Biochemist: The target is a NUDIX hydrolase from Burkholderiaceae.

Target sequence: MKDRATAVCWKGNQILLVAKVRSKWSLPGGKPERGEQMVDAAIREVQEETRLVIKRPRLACLFVDPRAAHHVFEVDVHLNAVAKPSNEIKHCLWVMPDQISTLRTSSGTREIIELVARMRRSSPPAS

Starting antibody Fv: VH: EVQLVESGGGLVQPGGSLRLSCAASGFTDIFYSFHWVRQAPGKGLEWIGEILAQTGYANVHEKFKDRFTISVDKAKNSAYLQMNSLRAEDTAVYYCTRTNIANPLNEGFDVWGQGTLVTVSS VL: DIQLTQSPSSLSASVGDRVTITCRASESISDDDDNYLQWYQQKPGKAPKLLIYAADNLQSGVPSRFSGSGSGTDFTLTISSLQPEDFATYYCQQSFSDFTFGQGTKLEIK

Computed backbone of the complex, before any changes:
């Protein structure tokens, strides 16, 4: 089972998704480099995949599916943030959590989004 | 009713510029890309590029990248094709079309405009 | 770019005939069980119309006499019983790497 740094980037009420060429929609993220902390892997992967610079993401949960142990981080980005597909990413998309059922995603990605969205509604971030 | 309507075609001299518009209406899908495809008289179809409607991120075929730019105005639900340094071989009917990107494995062009003719001639 | 070659370039057939058009890609346009190949019909003076997506899925509103098959590099569009309104040019198109079209197949009704 692989450890994965997975990022939930909020622009208002929308979450950032990415898709590689001919791939399902997923959350930005990836495997840590040797000796890299999970929070730093999340920052690096978001920048490599979308060119977004995120600061001080917070650990939201650990989510385990058959392919990976997801260290799920949350961060809020500016309402004017622009994600630009980079590296192997073909598309970036901002979606409301309740729109996720209209997108082709893995069950793990959908479950992470549902969990994090529920947690956010129960404990909205302070300004 | 789902529609794409192109406009802005016409006669232009070699070396000139022209901007085509594509107005979208009646779309119920929220995740789509606009595409530009052209067809020279008596010839086949040629893909020019795409732009994701939500983000404005464009992917223009390398053949056109130095002369053609694709943009979007989300408020007007419209896409644009800016063509510069036009040549006689750019004479074609230019179509606006779309793909639904909710499923990246299903990339058919399911809605087409009527096309707009661009003629590059002295 | 991935090149698509259609065969034949043109053909004539009678109403009621079974018609087969092929599309060959210069490299595989399949990934696992997914095929990135579409078919379009274009009548003179009109925009293309999507018939088949992902090699074998019939687009909504398209008559069931149209069908598609194939994988890898070789794909086929079949019209099981040709109708007078099927006079048109047919194009294949790949979406595996960017988008490219075949050169077209002109179908004339005898």
């Amino acid at each position: 089972m692989k450890d994965r740094a997975t990022a939930v980037c909020w622009k208002g009420n929308q979450i950032l998704l990415v898709a590689k060429v001919r791939s399902k929609w997923s959350l930005p993220g990836g495997k840590p480099e040797r000796g890299e902390q999970m929070v730093d892997a999340a920052i690096r992967e978001v920048q490599e995949e979308t060119r977004l610079v995120i600061k001080r993401p917070r650990l939201a949960c650990l989510f385990v599916d058959p392919r990976a142990a997801h260290h799920v981080f949350e961060v809020d980005v500016h309402l004017n943030a622009v994600a630009k597909p980079s590296n192997e990413i073909k598309h970036c998309l901002w979606v409301m959590p309740d729109q996720i059922s209209t997108l082709r995603t893995s069950s793990g990605t959908r479950e992470i989004i549902e969990l994090v969205a529920r947690m956010r509604r129960s404990s909205p971030p302070a300004s | 009713e789902v529609q794409l309507v192109e406009s802005g075609g016409g006669l232009v001299q070699p070396g000139g510029s022209l901007r085509l518009s594509c107005a979208a209406s009646g779309f119920t899908d929220i995740f789509y890309s606009f595409h530009w495809v052209r067809q020279a008289p008596g010839k086949g179809l040629e893909w020019i590029g795409e732009i994701l409607a939500q983000t404005g991120y464009a992917n223009v075929h390398e053949k056109f990248k130095d002369r053609f730019t694709i943009s979007v105005d989300k408020a007007k639900n419209s896409a644009y094709l800016q063509m510069n340094s036009l040549r006689a071989e750019d004479t074609a009917v230019y179509y606006c079309t779309r793909t639904n990107i909710a499923n990246p494995l299903n990339e058919g062009f399911d809605v087409w405009g009527q096309g707009t003719l661009v003629t590059v001639s002295s | 770019d991935i090149q698509l070659t259609q065969s034949p370039s043109s053909l004539s057939a009678s109403v009621g005939d079974r018609v087969t058009i092929t599309c060959r890609a210069s490299e595989s346009i399949s990934d696992d069980d997914d095929n990135y190949l579409q078919w379009y019909q274009q009548k003179p003076g009109k925009a293309p119309k999507l018939l088949i997506y992902a090699a074998d899925n019939l687009q909504s509103g398209v008559p069931s006499r149209f069908s598609g098959s194939g994988s890898g590099t070789d794909f086929t569009l079949t019209i099981s019983s040709l109708q007078p309104e099927d006079f048109a040019t047919y194009y294949c198109q790949q979406s595996f790497s960017d988008f490219t079209f075949g050169q077209g197949t002109k179908l004339e009704i005898k």

Structural biologist: Every structure and effect here comes from a computer model, not from measurement.

Biochemist: Numbering each chain sequentially, what does heavy Ile101Leu with light Phe96Tyr do?

Structural biologist: Heavy Ile101, in CDR-H3, lies against target Trp25, and light Phe96, in CDR-L3, against target Arg22, each also forming a backbone hydrogen bond there. Predicted affinity rises, and this becomes the running best. Both bonds survive, Leu101 shifts to target His91, and heavy Pro104 gains target Ala19. CDR-H3 may settle better, though neither substitution can be credited alone.

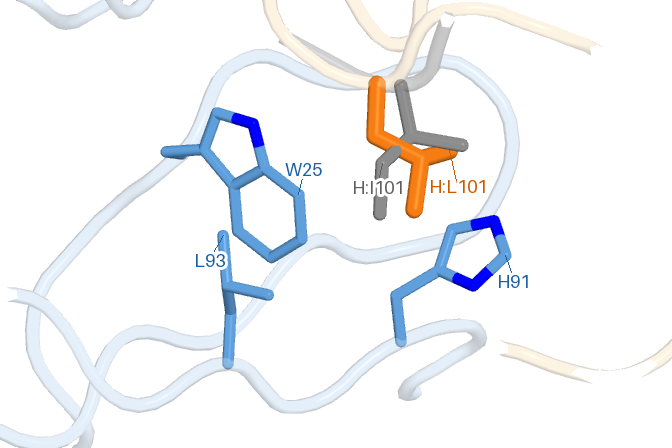
Heavy Ile101Leu near target Trp25, His91 and Leu93, with the old side chain gray, the new orange and target residues blue. Throughout, dashed lines are the polar contacts of just the one model drawn; a bond that most other predictions lack is treated as absent in the text.

Biochemist: What about heavy Pro104Asp/Leu105Phe?

Structural biologist: In CDR-H3, Pro104 rests on target Ala19 and Trp25, and Leu105 on target Arg22 and Ser23. The mutant is far less likely to bind, by the model, which finds no reliable placement for it. Losing proline's rigidity and putting a charge against nonpolar surface could explain that, as could the bulkier phenylalanine.

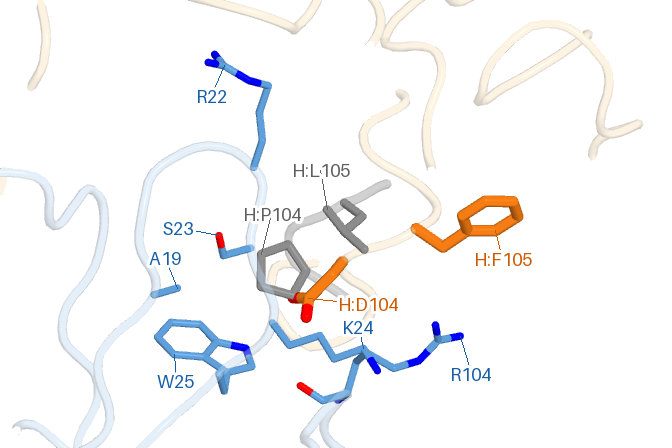
Heavy Pro104Asp/Leu105Phe laid onto the earlier pose, near target Ala19, Arg22, Ser23 and Trp25.

Biochemist: And light Asp34Glu/Tyr36Phe?

Structural biologist: Both are in CDR-L1, where Asp34 has no consistent target partner and Tyr36 leans on target Arg22. The modelled interaction gets stronger, so both carry forward. Glu34 forms a salt bridge with target Arg104, probably thanks to its extra methylene, while Phe36 keeps the Arg22 contact without a hydroxyl.

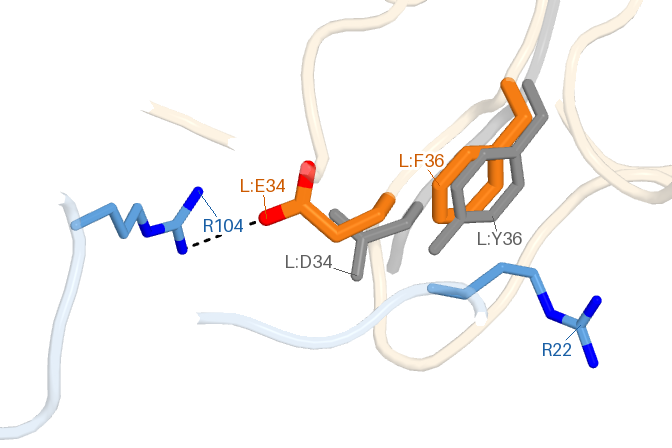
Light Asp34Glu/Tyr36Phe with target Arg22 and Arg104.

Biochemist: How does heavy Gln54Lys/Pro104Gly fare?

Structural biologist: Gln54, in CDR-H2, contacts target Leu93 and Trp94 and hydrogen-bonds to the Trp94 backbone. Pro104 sits against target Ala19, Lys24 and Trp25. Predicted affinity falls sharply, and no trustworthy complex emerges. Glycine plausibly loosens the loop and empties proline's niche, while lysine may suit the target strand poorly.

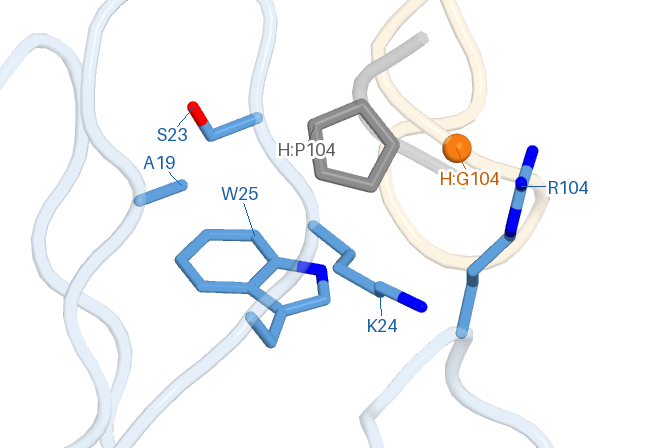
Heavy Pro104Gly laid onto the earlier pose, near target Ala19, Lys24 and Trp25.

Biochemist: What happens with heavy Phe31Ile and light Glu34Tyr?

Structural biologist: Heavy Phe31, in CDR-H1, covers target Leu93, Val95, Gln99 and Leu103, and light Glu34 pairs with target Arg104. The combination is predicted to impair binding severely, leaving the pose uncertain. Isoleucine may underfill that largely hydrophobic patch, and tyrosine cannot make the salt bridge. Either could be responsible.

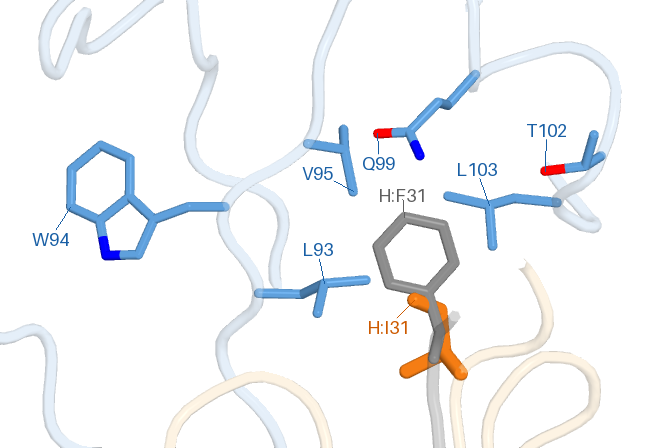
Heavy Phe31Ile among target Leu93, Val95, Gln99 and Leu103.

Biochemist: What of heavy Ala102Arg with light Asp31Tyr?

Structural biologist: Heavy Ala102 hydrogen-bonds to target Arg104, backbone to backbone, and light Asp31 forms a salt bridge with target Arg22. Predicted affinity is essentially unchanged, and the running best stands. Arg102 retains the backbone bond and reaches target Leu103, while Tyr31 rests against Arg22. New packing may offset the lost charge pair.

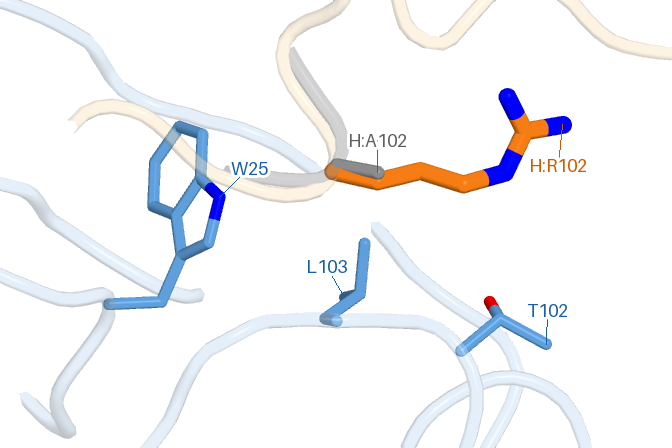
Heavy Ala102Arg beside target Trp25, Thr102 and Leu103.

Biochemist: Take heavy Gln54Asp/Ala102Lys/Asn103Asp with light Phe99Tyr.

Structural biologist: Heavy Gln54 holds the target's Trp94 backbone, heavy Ala102 and Asn103 engage target Arg104, and light Phe99 only grazes target Lys90. The modelled interaction gets much weaker. That happens even though Lys102 adds target Leu103, Asp103 makes a salt bridge with Arg104, and Tyr99 hydrogen-bonds to Lys90. Asp54 loses the Trp94 bond and nearly leaves the strand, which may outweigh those gains.

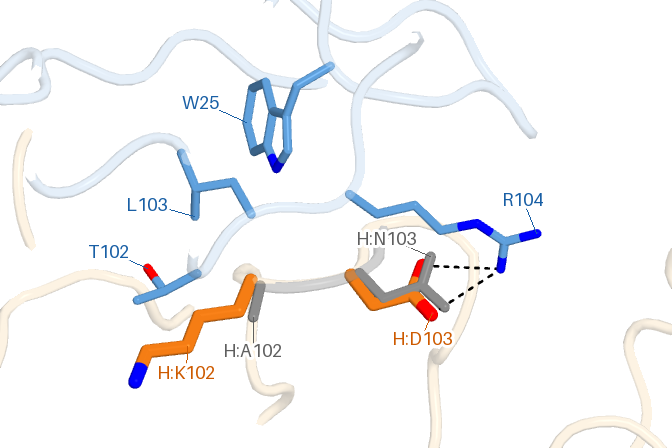
Heavy Ala102Lys/Asn103Asp near target Trp25, Leu103 and Arg104.

Biochemist: And heavy Gln54Asn/Asn103Asp with light Asp31His/Asp98Gly?

Structural biologist: Heavy Gln54 meets target Leu93 and Trp94, heavy Asn103 lies on target Arg104, light Asp31 pairs with target Arg22, and light Asp98 has no regular partner. By the model, this mutant is about as likely to bind as the running best, so it is set aside. Asn54 preserves the Trp94 bond. Asp103 gains a salt bridge to Arg104 while His31 gives up the one to Arg22, so the two may cancel.

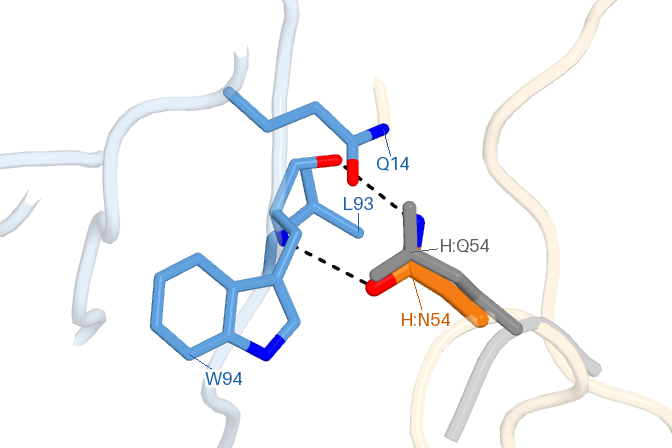
Heavy Gln54Asn near target Gln14, Leu93 and Trp94.

Biochemist: What comes of heavy Ala102Asn/Glu107Gln with light Tyr96Thr/Phe99Tyr?

Structural biologist: Heavy Ala102 bonds to the target's Arg104 backbone, and heavy Glu107 forms a salt bridge with target Lys90, which light Phe99 brushes. Light Tyr96 lies along target Arg22. Predicted affinity falls steeply. Asn102 adds a bond to the target's Thr102 backbone, but neutral Gln107 hardly reaches Lys90, Thr96 loses the backbone bond to Arg22, and heavy Gln54 lets go of target Trp94. Those scattered losses probably add up.

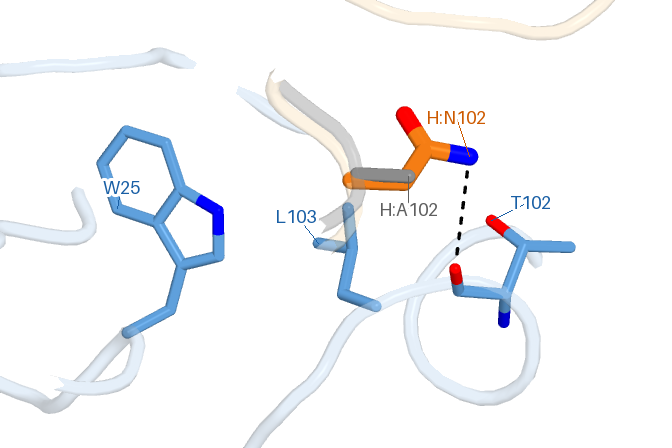
Heavy Ala102Asn near target Trp25, Thr102 and Leu103.

Biochemist: How about heavy Gln54Asn/Leu101Val/Asn103Asp/Gly108His?

Structural biologist: Gln54 sits at target Leu93 and Trp94, Leu101 touches target His91 and has a backbone bond to target Trp25, and Asn103 meets target Arg104. Gly108 makes no lasting contact. The set is predicted to improve binding and becomes the running best. Asn54 keeps the Trp94 bond, Val101 nestles against Trp25, heavy Ala102 gains a backbone bond to Trp25, and His108 finds no steady partner. Asp103 bridges to Arg104, this time with light Asp31 still paired to target Arg22. That may explain the difference from the earlier Asn54/Asp103 mutant, although Val101 or His108 could contribute.

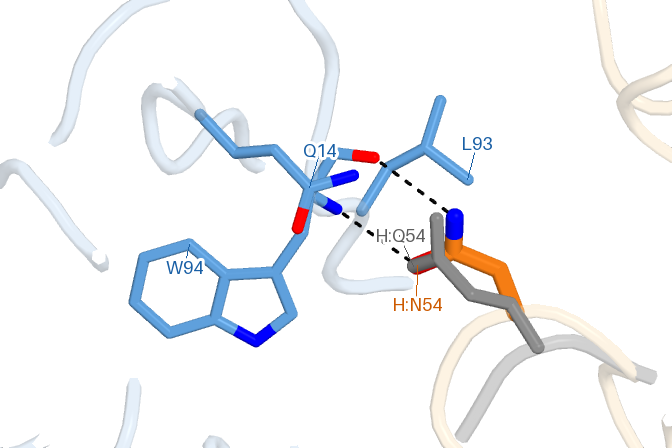
Heavy Gln54Asn with target Gln14, Leu93 and Trp94.

Biochemist: What does heavy Ile30Ser/Asp103Tyr/Pro104Tyr/Leu105Gln do?

Structural biologist: Ile30 touches target Gln99, Asp103 pairs with target Arg104, Pro104 rests on target Ala19 and Trp25, and Leu105 spans target Arg22, Ser23, Lys24 and Arg104. Binding becomes much less likely, by the model, with no dependable pose. Every replacement of Pro104 so far has ended this way, suggesting that it shapes the loop, though other substitutions always came along.

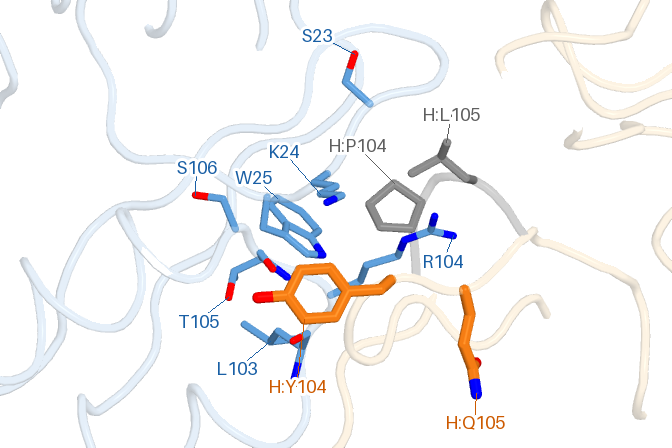
Heavy Pro104Tyr/Leu105Gln laid onto the earlier pose, near target Ser23, Lys24, Trp25 and Arg104.

Biochemist: And heavy Asn54His with light Tyr96Leu?

Structural biologist: Heavy Asn54 contacts target Leu93 and the Trp94 backbone, while light Tyr96 lies on target Arg22 and makes a backbone bond to it. The modelled interaction gets weaker. His54 keeps both contacts. Leu96 reaches target Val21 and still touches Arg22, but the backbone bond disappears, as does light Asp31's salt bridge. An aromatic ring at 96 may help hold Arg22 in place.

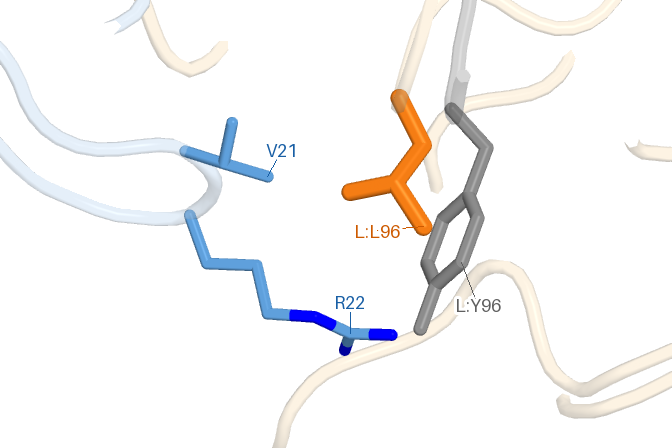
Light Tyr96Leu beside target Val21 and Arg22.

Biochemist: What about heavy Ile30Gln/Leu105Trp/Glu107Tyr with light Phe36Gln?

Structural biologist: Heavy Ile30 meets target Gln99, and heavy Leu105 covers target Arg22 through Lys24, plus Arg104. Heavy Glu107 engages target Lys90 and His91, and light Phe36 contacts Arg22. Predicted affinity falls. Trp105 bonds to the Arg22 backbone and Gln36 stays on that arginine, but Gln30 drifts off and Tyr107 merely rests on His91. Heavy Glu50 takes over Lys90, yet light Glu34 loses Arg104. Disrupted charge pairing is a plausible cause.

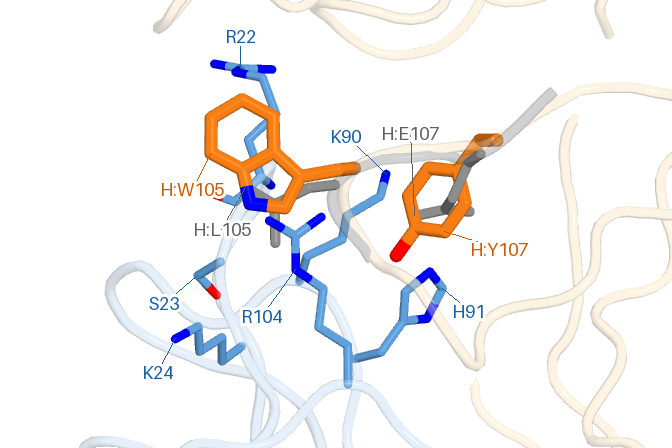
Heavy Leu105Trp/Glu107Tyr near target Arg22, Ser23, Lys90, His91 and Arg104.

Biochemist: And heavy Ile30Leu/Phe34Ile?

Structural biologist: In CDR-H1, Ile30 touches target Gln99, and Phe34 has no stable target contact. The modelled interaction stays about level, so neither substitution is kept. Neither new residue holds the target steadily, suggesting that position 30's contact with Gln99 matters little.

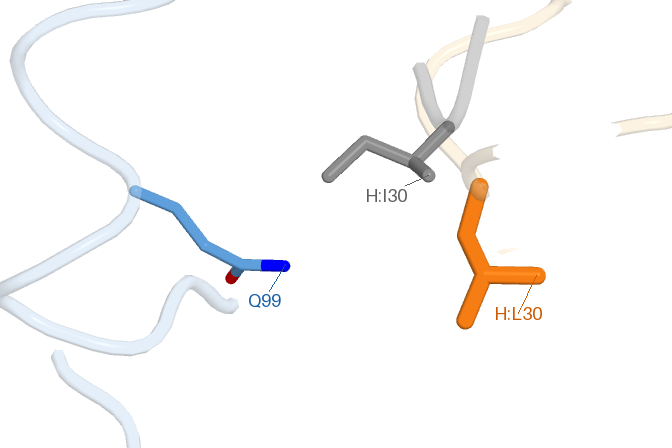
Heavy Ile30Leu beside target Gln99.

Biochemist: Which design comes out best overall?

Structural biologist: The one carrying heavy Gln54Asn/Ile101Val/Asn103Asp/Gly108His and light Asp34Glu/Tyr36Phe/Phe96Tyr. Its interface is confidently modelled, and its predicted affinity is far above the starting design's.

Final sequences: VH: EVQLVESGGGLVQPGGSLRLSCAASGFTDIFYSFHWVRQAPGKGLEWIGEILANTGYANVHEKFKDRFTISVDKAKNSAYLQMNSLRAEDTAVYYCTRTNVADPLNEHFDVWGQGTLVTVSS VL: DIQLTQSPSSLSASVGDRVTITCRASESISDDDENFLQWYQQKPGKAPKLLIYAADNLQSGVPSRFSGSGSGTDFTLTISSLQPEDFATYYCQQSYSDFTFGQGTKLEIK

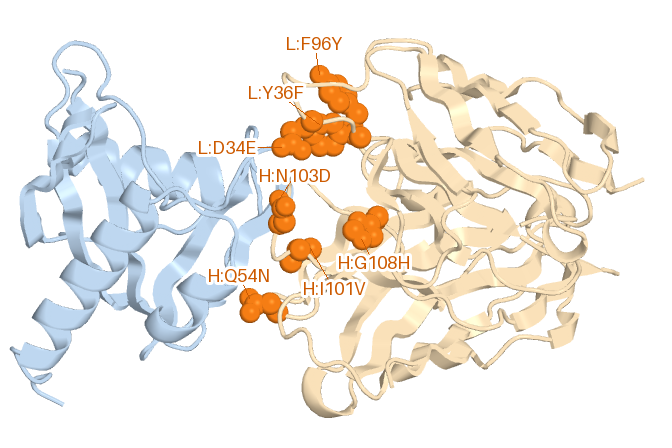
The whole final complex, with the target pale blue, the binder pale orange and side chains differing from the start as orange spheres.

Biochemist: So what does this target want from a binder?

Structural biologist: The predictions favor acidic partners for its basic residues: light Asp31 for target Arg22, light Glu34 and heavy Asp103 for target Arg104, and heavy Glu107 for target Lys90. They favor aromatic rings at light 36 and 96 against Arg22, and heavy Phe31 over target Leu93, Val95 and Leu103. Heavy 54 is best served by a neutral amide bonding to the target's Trp94 backbone. In CDR-H3, the model prefers an aliphatic residue at 101, Pro104 and Leu105, with backbone bonds from 101 and 102 to target Trp25 and Arg104. Heavy 30 and 102 appear more tolerant.

Substitutions were never tested singly, so the warnings are inferences. The predictions argue against replacing heavy Pro104 or Phe31, putting a charge at heavy 54, removing the ring at light 96, or giving up the acids at heavy 107 and light 34.